# Tuning a minibinder against a YkgJ family protein

Our target was a bacterial YkgJ family cysteine cluster protein.

Target sequence: MARMAKRAEKQEDLRFECTECGLCCTRRGKYAHVYLEDAEVDALARFLSLSRRAFLRRFTFVDELGWRQLRFPEQACPFLDQASGRCRVYPARPVQCRTFPFWREMIGPRGWTAEAKSLCEGVGRGRRYSRGEVEALFAQMDEWDGG

Starting binder: MKKKEKEEIKLLRKQLKKLVKKVKGSNKERISEIVSSLIENPDNSPEDYLKAAEEIKRILIEDIREGGSSNGPLVPIARRIIKEIRKELKRRRQ

Predicted structure:
Amino acid sequence: MARMAKRAEKQEDLRFECTECGLCCTRRGKYAHVYLEDAEVDALARFLSLSRRAFLRRFTFVDELGWRQLRFPEQACPFLDQASGRCRVYPARPVQCRTFPFWREMIGPRGWTAEAKSLCEGVGRGRRYSRGEVEALFAQMDEWDGG
Amino acid sequence: MKKKEKEEIKLLRKQLKKLVKKVKGSNKERISEIVSSLIENPDNSPEDYLKAAEEIKRILIEDIREGGSSNGPLVPIARRIIKEIRKELKRRRQ
């Protein structure tokens, strides 16, 4: 375990660029569980020029465990512009979306995982991200759950 | 055990059981055993639940990194469970 993680960190800078492909937002609801904390709700509402209440009513629901999630009508994020593949709220994305594809599970000992490649056209393209940059992105999700 | 703590543990059990039901592939049995052992001991605290949830998160991440199953969407669920437990532990200490 530690040997594999250590080797991945030492051996690779990773390439990524967002190509606006939309795959992460439409993959048959695979990531249709976007959980929103209060701060993320507020940021999205502000970006869309909506009151908090209007935003919650239009774009979210509370699931059976009491957790607030984005609605994914017809298996797509409501903020995906289907024609362009662009996210209408890109600057205000929740931490889950903002850090993608730089999640610990997406990057294995040999670089990008098959999972990452299947979800995002831009994986392996664009500029290099250093180990330090990757770790900083990992830390954002770790901070979200306190772990 | 206080009434509020019992209700919180009951909710955590429900959340973890739902997570186990969604797990696919070879690690399902391992994760199921962690959850079963946790739930079968009525003396387990929220700290015990946190430890188990963090282990489950590690197993899920490792599985995907090694080219395993399509359990990727379960990692956010595990992170959310951990977050809820940590909020409760923080509240109790204040």

All structures and effects on binding here came from computer prediction, not laboratory measurement.

## 1. Arg79 to His

We began with binder Arg79 to His, in helix 4, and predicted binding stayed level. Arginine had lain against target Met141 and Trp144, forming salt bridges with Asp142 and Asp145. Histidine reached only Asp145, with a hydrogen bond, so those bridges seemed dispensable. The baseline stood.

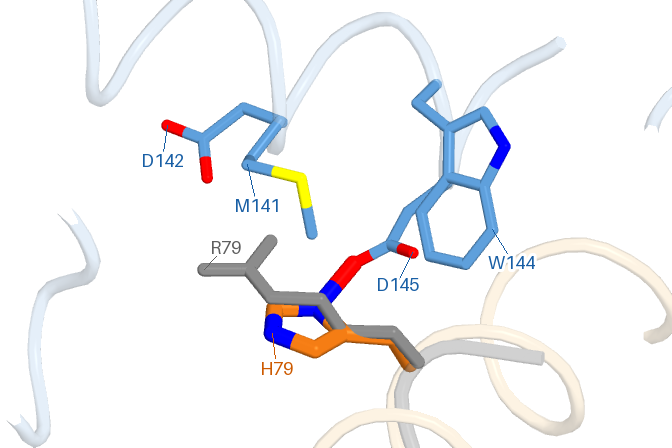
Arg79 to His beside target Met141, Asp142, Trp144 and Asp145, with the old side chain gray, the new one orange and target residues blue. The close-ups each come from a single predicted structure, whose polar contacts are dashed; some don't hold up in repeat predictions, and the text doesn't count them.

## 2. Pro76 to His

Pro76 to His, also in helix 4, was predicted to bind more tightly. Proline had merely grazed target Tyr35, whereas histidine settled against Tyr35, Gln96, Trp103 and Trp144. Its ring probably filled an underused, largely aromatic pocket. This became the baseline.

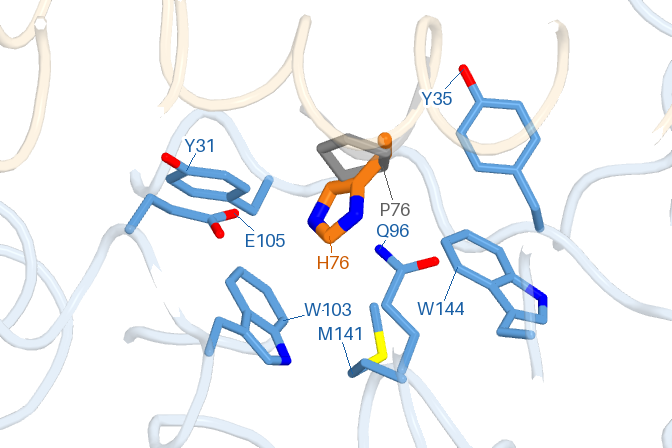
Pro76 to His among target Tyr35, Gln96, Trp103 and Trp144.

## 3. Leu11 to Met

In helix 1, Leu11 to Met left the modelled interaction unchanged. Leucine had made no lasting contact, and methionine only brushed target Leu65, apparently too lightly to matter. It was not kept.

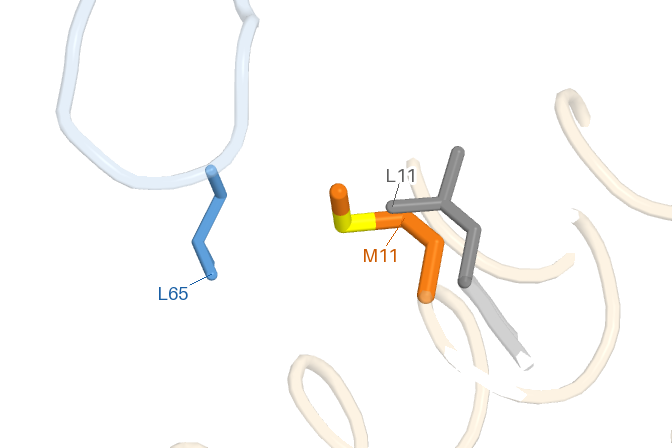
Leu11 to Met near target Leu65.

## 4. Lys18 to Arg, Lys83 to Glu

Together, Lys18 to Arg and Lys83 to Glu came out far behind in the prediction and were dropped. The lysines had rested on target Leu65 and Asp145, respectively, but the variant could not be placed reliably. Glutamate may have been repelled by the acidic Asp145 and Glu37, though neither mutation was tried alone.

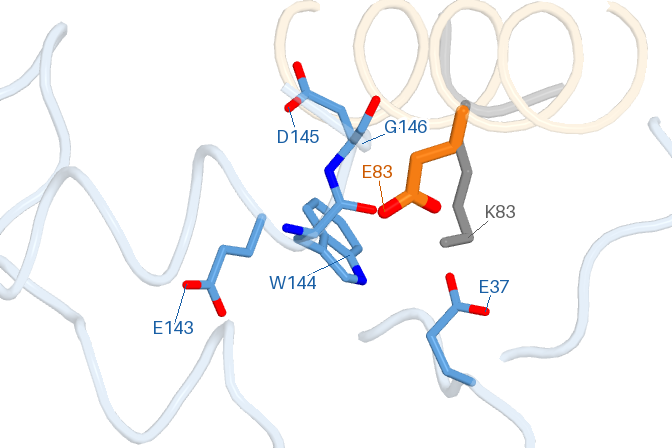
Lys83 to Glu, overlaid on the baseline's pose, near target Glu37, Trp144 and Asp145.

## 5. Ile64 to Ser

Ile64 to Ser, in helix 3, made no real difference to predicted binding. Isoleucine had touched target Glu105 and Glu115, while the smaller serine kept only Glu105. Bulk seemed optional here, and the baseline stayed.

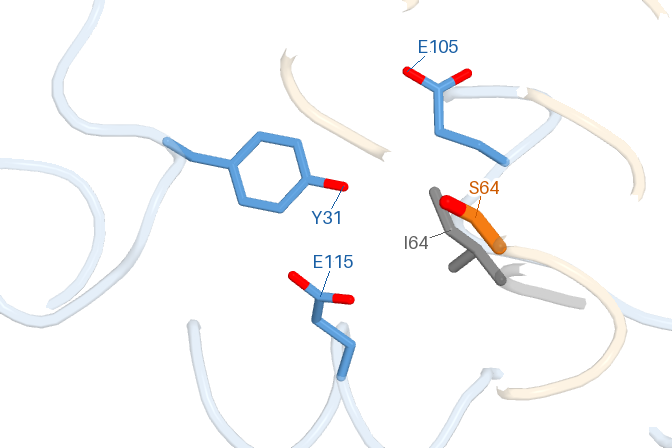
Ile64 to Ser beside target Glu105 and Glu115.

## 6. Lys22 to Arg, Arg79 to Asn

With Lys22 to Arg and Arg79 to Asn, the modelled interaction got weaker. Position 22 traded a salt bridge with target Glu64 for a glancing touch on His33. Asn79 hardly reached Met141 and, unlike the earlier histidine, lost Asp145, while binder Arg86 let go of the target's tail. Either mutation could have been responsible, and both were discarded.

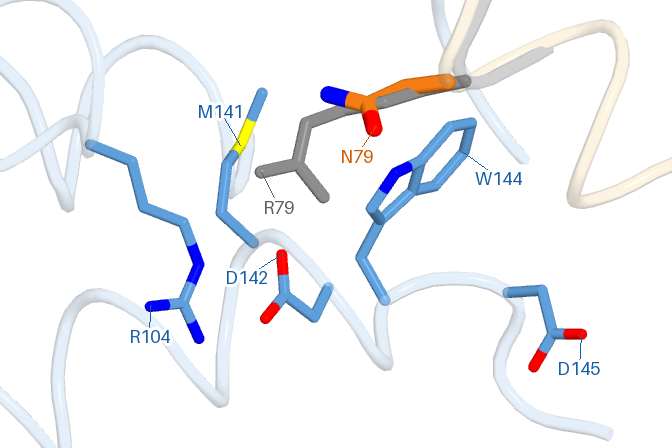
Arg79 to Asn near target Met141, Asp142, Trp144 and Asp145.

## 7. Ile64 to Val, Ser69 to Gly

The pairing of Ile64 to Val and Ser69 to Gly came out ahead in the prediction and became the baseline. Valine still met target Glu105 and Glu115, and glycine preserved a backbone hydrogen bond to Lys30. The gains lay elsewhere: binder His76 hydrogen-bonded to target Gln96, and binder Lys18 formed a salt bridge with target Glu64. Perhaps the smaller residues let the helices settle better.

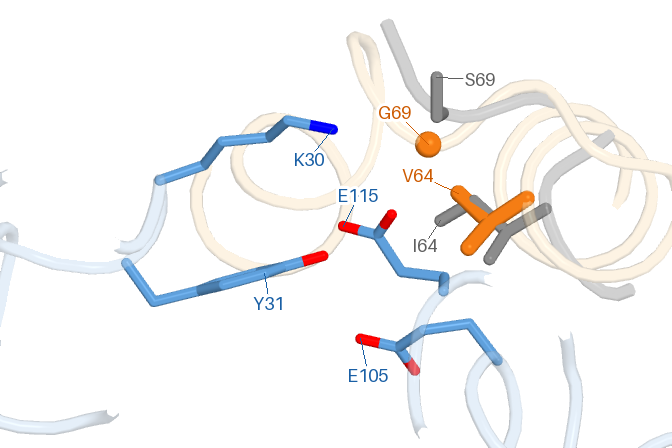
Ile64 to Val and Ser69 to Gly with target Lys30, Glu105 and Glu115.

## 8. Val75 to Lys, Ile77 to Leu

Val75 to Lys with Ile77 to Leu was predicted to bind much more weakly and was set aside. Lysine added a salt bridge to valine's contact with target Glu105, and leucine stayed on Trp67. However, binder His76 and Arg79 lost their hydrogen bonds to target Gln96 and Met141. One or both mutations may have shifted helix 4, at a cost the new bridge could not repay.

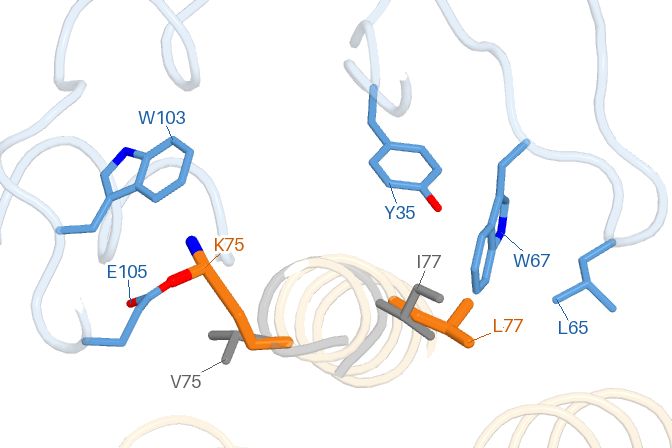
Val75 to Lys and Ile77 to Leu near target Trp67, Trp103 and Glu105.

## 9. Arg65 to Trp, Gly69 to Thr

Predicted binding held steady with Arg65 to Trp and Gly69 to Thr. Like arginine, tryptophan hydrogen-bonded to the backbone of target Arg104 and Ile107, suggesting that a hydrogen-bond donor mattered more than charge. Threonine kept the bond to target Lys30 and added contact with Glu115, but binder His76 lost its bond to Gln96. Neither mutation was retained.

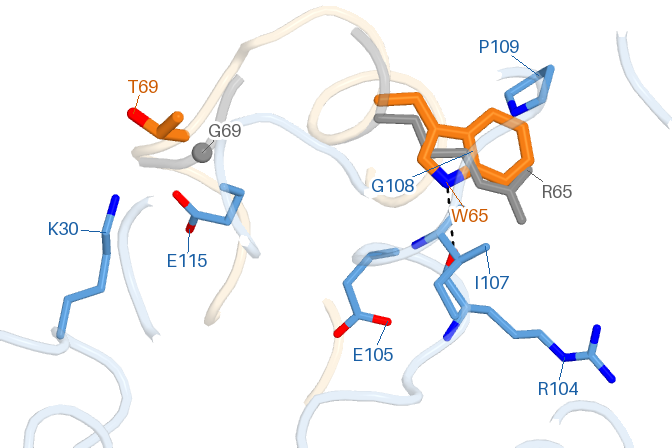
Arg65 to Trp and Gly69 to Thr with target Lys30, Arg104, Ile107 and Glu115.

## 10. Lys14 to Met, Ile77 to Met

Lys14 to Met plus Ile77 to Met was expected neither to help nor to hurt. Met14 leaned on target Leu65, which lysine had only skimmed, and Met77 took over isoleucine's contact with Trp67. Both sites apparently tolerated a flexible hydrophobic chain, but the baseline remained.

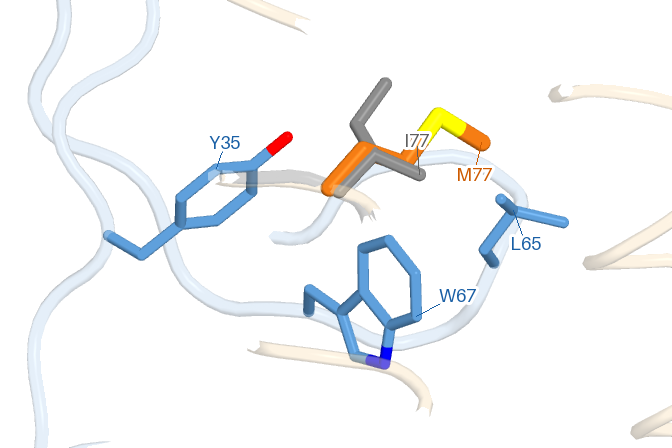
Ile77 to Met beside target Tyr35, Leu65 and Trp67.

## 11. Lys18 to His, His76 to Gln

Lys18 to His with His76 to Gln drew level in the prediction and was not adopted. His18 stayed on target Leu65 but lost the salt bridge to Glu64, whose backbone now bonded to binder Lys14. Gln76 kept contact with target Gln96 and Trp103 while giving up Tyr31, Tyr35 and Trp144. Partly filling the pocket may have sufficed, or the mutations may have offset each other.

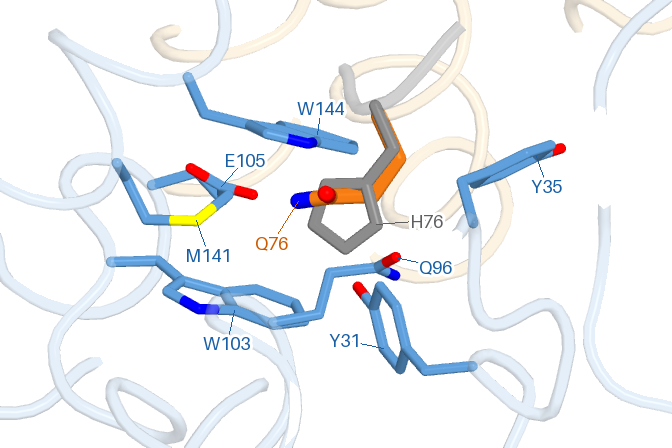
His76 to Gln among target Tyr31, Tyr35, Gln96, Trp103 and Trp144.

## 12. Val64 to Pro, Ser70 to Gln

After Val64 to Pro and Ser70 to Gln, the modelled interaction got far weaker. Serine had lightly touched target Lys30, but in an altered pose glutamine hydrogen-bonded to Arg104, Glu105, Phe138 and Asp142. Meanwhile Pro64 lost target Glu115, and binder Ile61 and Arg65 came off Glu105. Proline may have distorted helix 3, although its effect was not isolated. The pair was dropped.

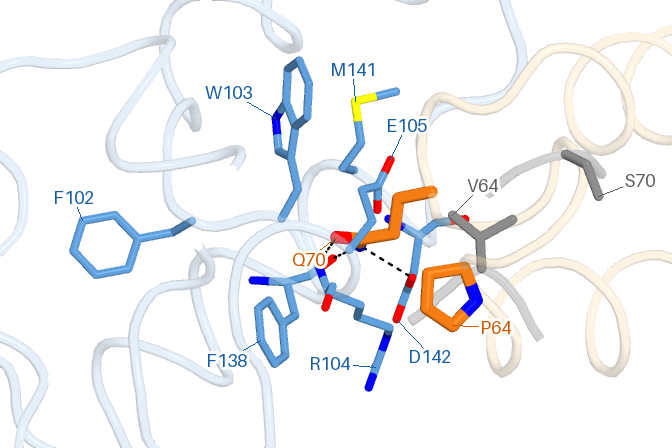
Val64 to Pro and Ser70 to Gln, with the old binder overlaid on the new pose, near target Arg104, Glu105, Phe138 and Asp142.

## 13. Leu11 to Met, Glu84 to Asp

Leu11 to Met returned alongside Glu84 to Asp, and the pair was predicted to bind more tightly, becoming the baseline. Methionine now sat against target Leu65, which leucine had only grazed. The shorter aspartate kept a hydrogen bond to Trp67 without lying against it. Met11 alone had been neutral on an earlier baseline, so the gain may have depended on Asp84 or on the changed surroundings.

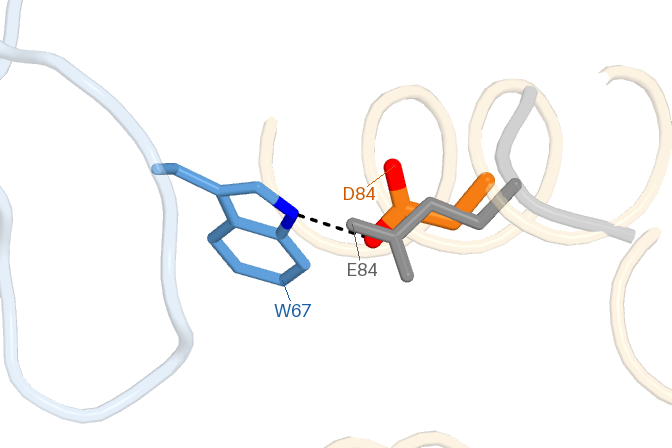
Glu84 to Asp beside target Trp67.

## 14. Lys18 to His, Arg79 to Tyr

Combining Lys18 to His with Arg79 to Tyr strengthened the modelled interaction, and both were carried forward. His18 again kept target Leu65 and gave up Glu64. Tyrosine covered target Met141, Trp144 and Asp145, shedding arginine's salt bridges but also its like-charge encounter with Arg104. Binder His76 gained a hydrogen bond to target Glu105. A neutral ring plausibly suited this mixed surface, though the credit could not be divided.

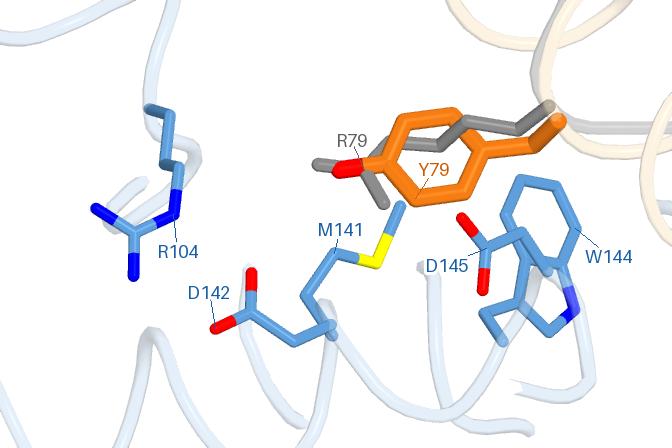
Arg79 to Tyr with target Arg104, Met141, Trp144 and Asp145.

## 15. Val64 to Met, Tyr79 to Pro

Val64 to Met with Tyr79 to Pro was expected to hurt binding badly and was not kept. Methionine added contact with target Met106, but proline lost Met141 and Trp144, and binder His76 lost its bond to Gln96. Since His79 had tolerated similarly sparse contact, proline's disruption of helix 4 seemed a likelier cause, though Met64 could have contributed.

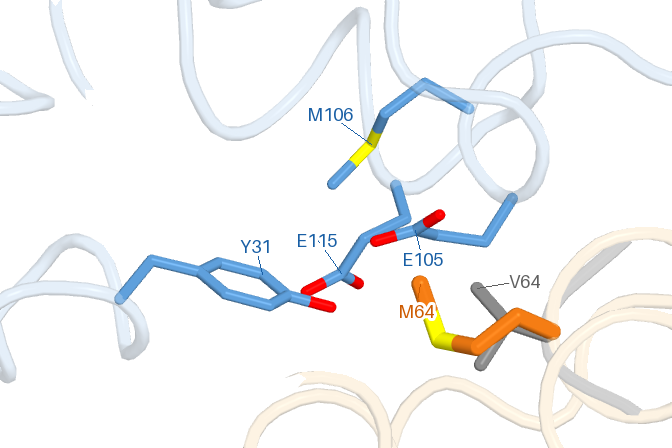
Val64 to Met near target Glu105, Met106 and Glu115.

## What the predictions favored

The best design came from round 14 and was predicted to bind far more tightly than the start.

Final binder: MKKKEKEEIKMLRKQLKHLVKKVKGSNKERISEIVSSLIENPDNSPEDYLKAAEEIKRILIEDVREGGGSNGPLVHIAYRIIKDIRKELKRRRQ

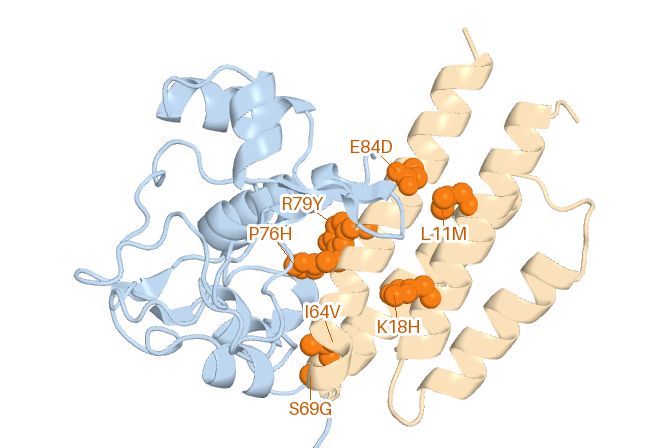
The final complex, with the target pale blue, the binder pale orange and side chains that differ from the start as orange spheres.

Helix 4 carried most of the modelled interface. The predictions favored histidine over proline at binder position 76, in the pocket around target Trp103 and Trp144; this was the only gain traced to a single mutation. They also favored tyrosine at 79 against target Met141 and Trp144. Target Trp67 was met by hydrophobic binder residues at 77 and 81 and a hydrogen-bond acceptor at 84, while basic binder residues at 57, 80, 83 and 86 faced target Glu37 or Asp145.

On the flanks, the preferred design gathered binder Met11, Lys14, Gln15 and His18 around target Leu65, kept positions 64 and 69 compact, and placed a donor at 65 for the target's backbone.

Judging from paired mutations, the predictions argued against proline at 64 or 79 and glutamate at 83, and raised doubts about lysine at 75 and asparagine at 79. Extra salt bridges or hydrogen bonds brought no predicted benefit when the helices lost their existing hold.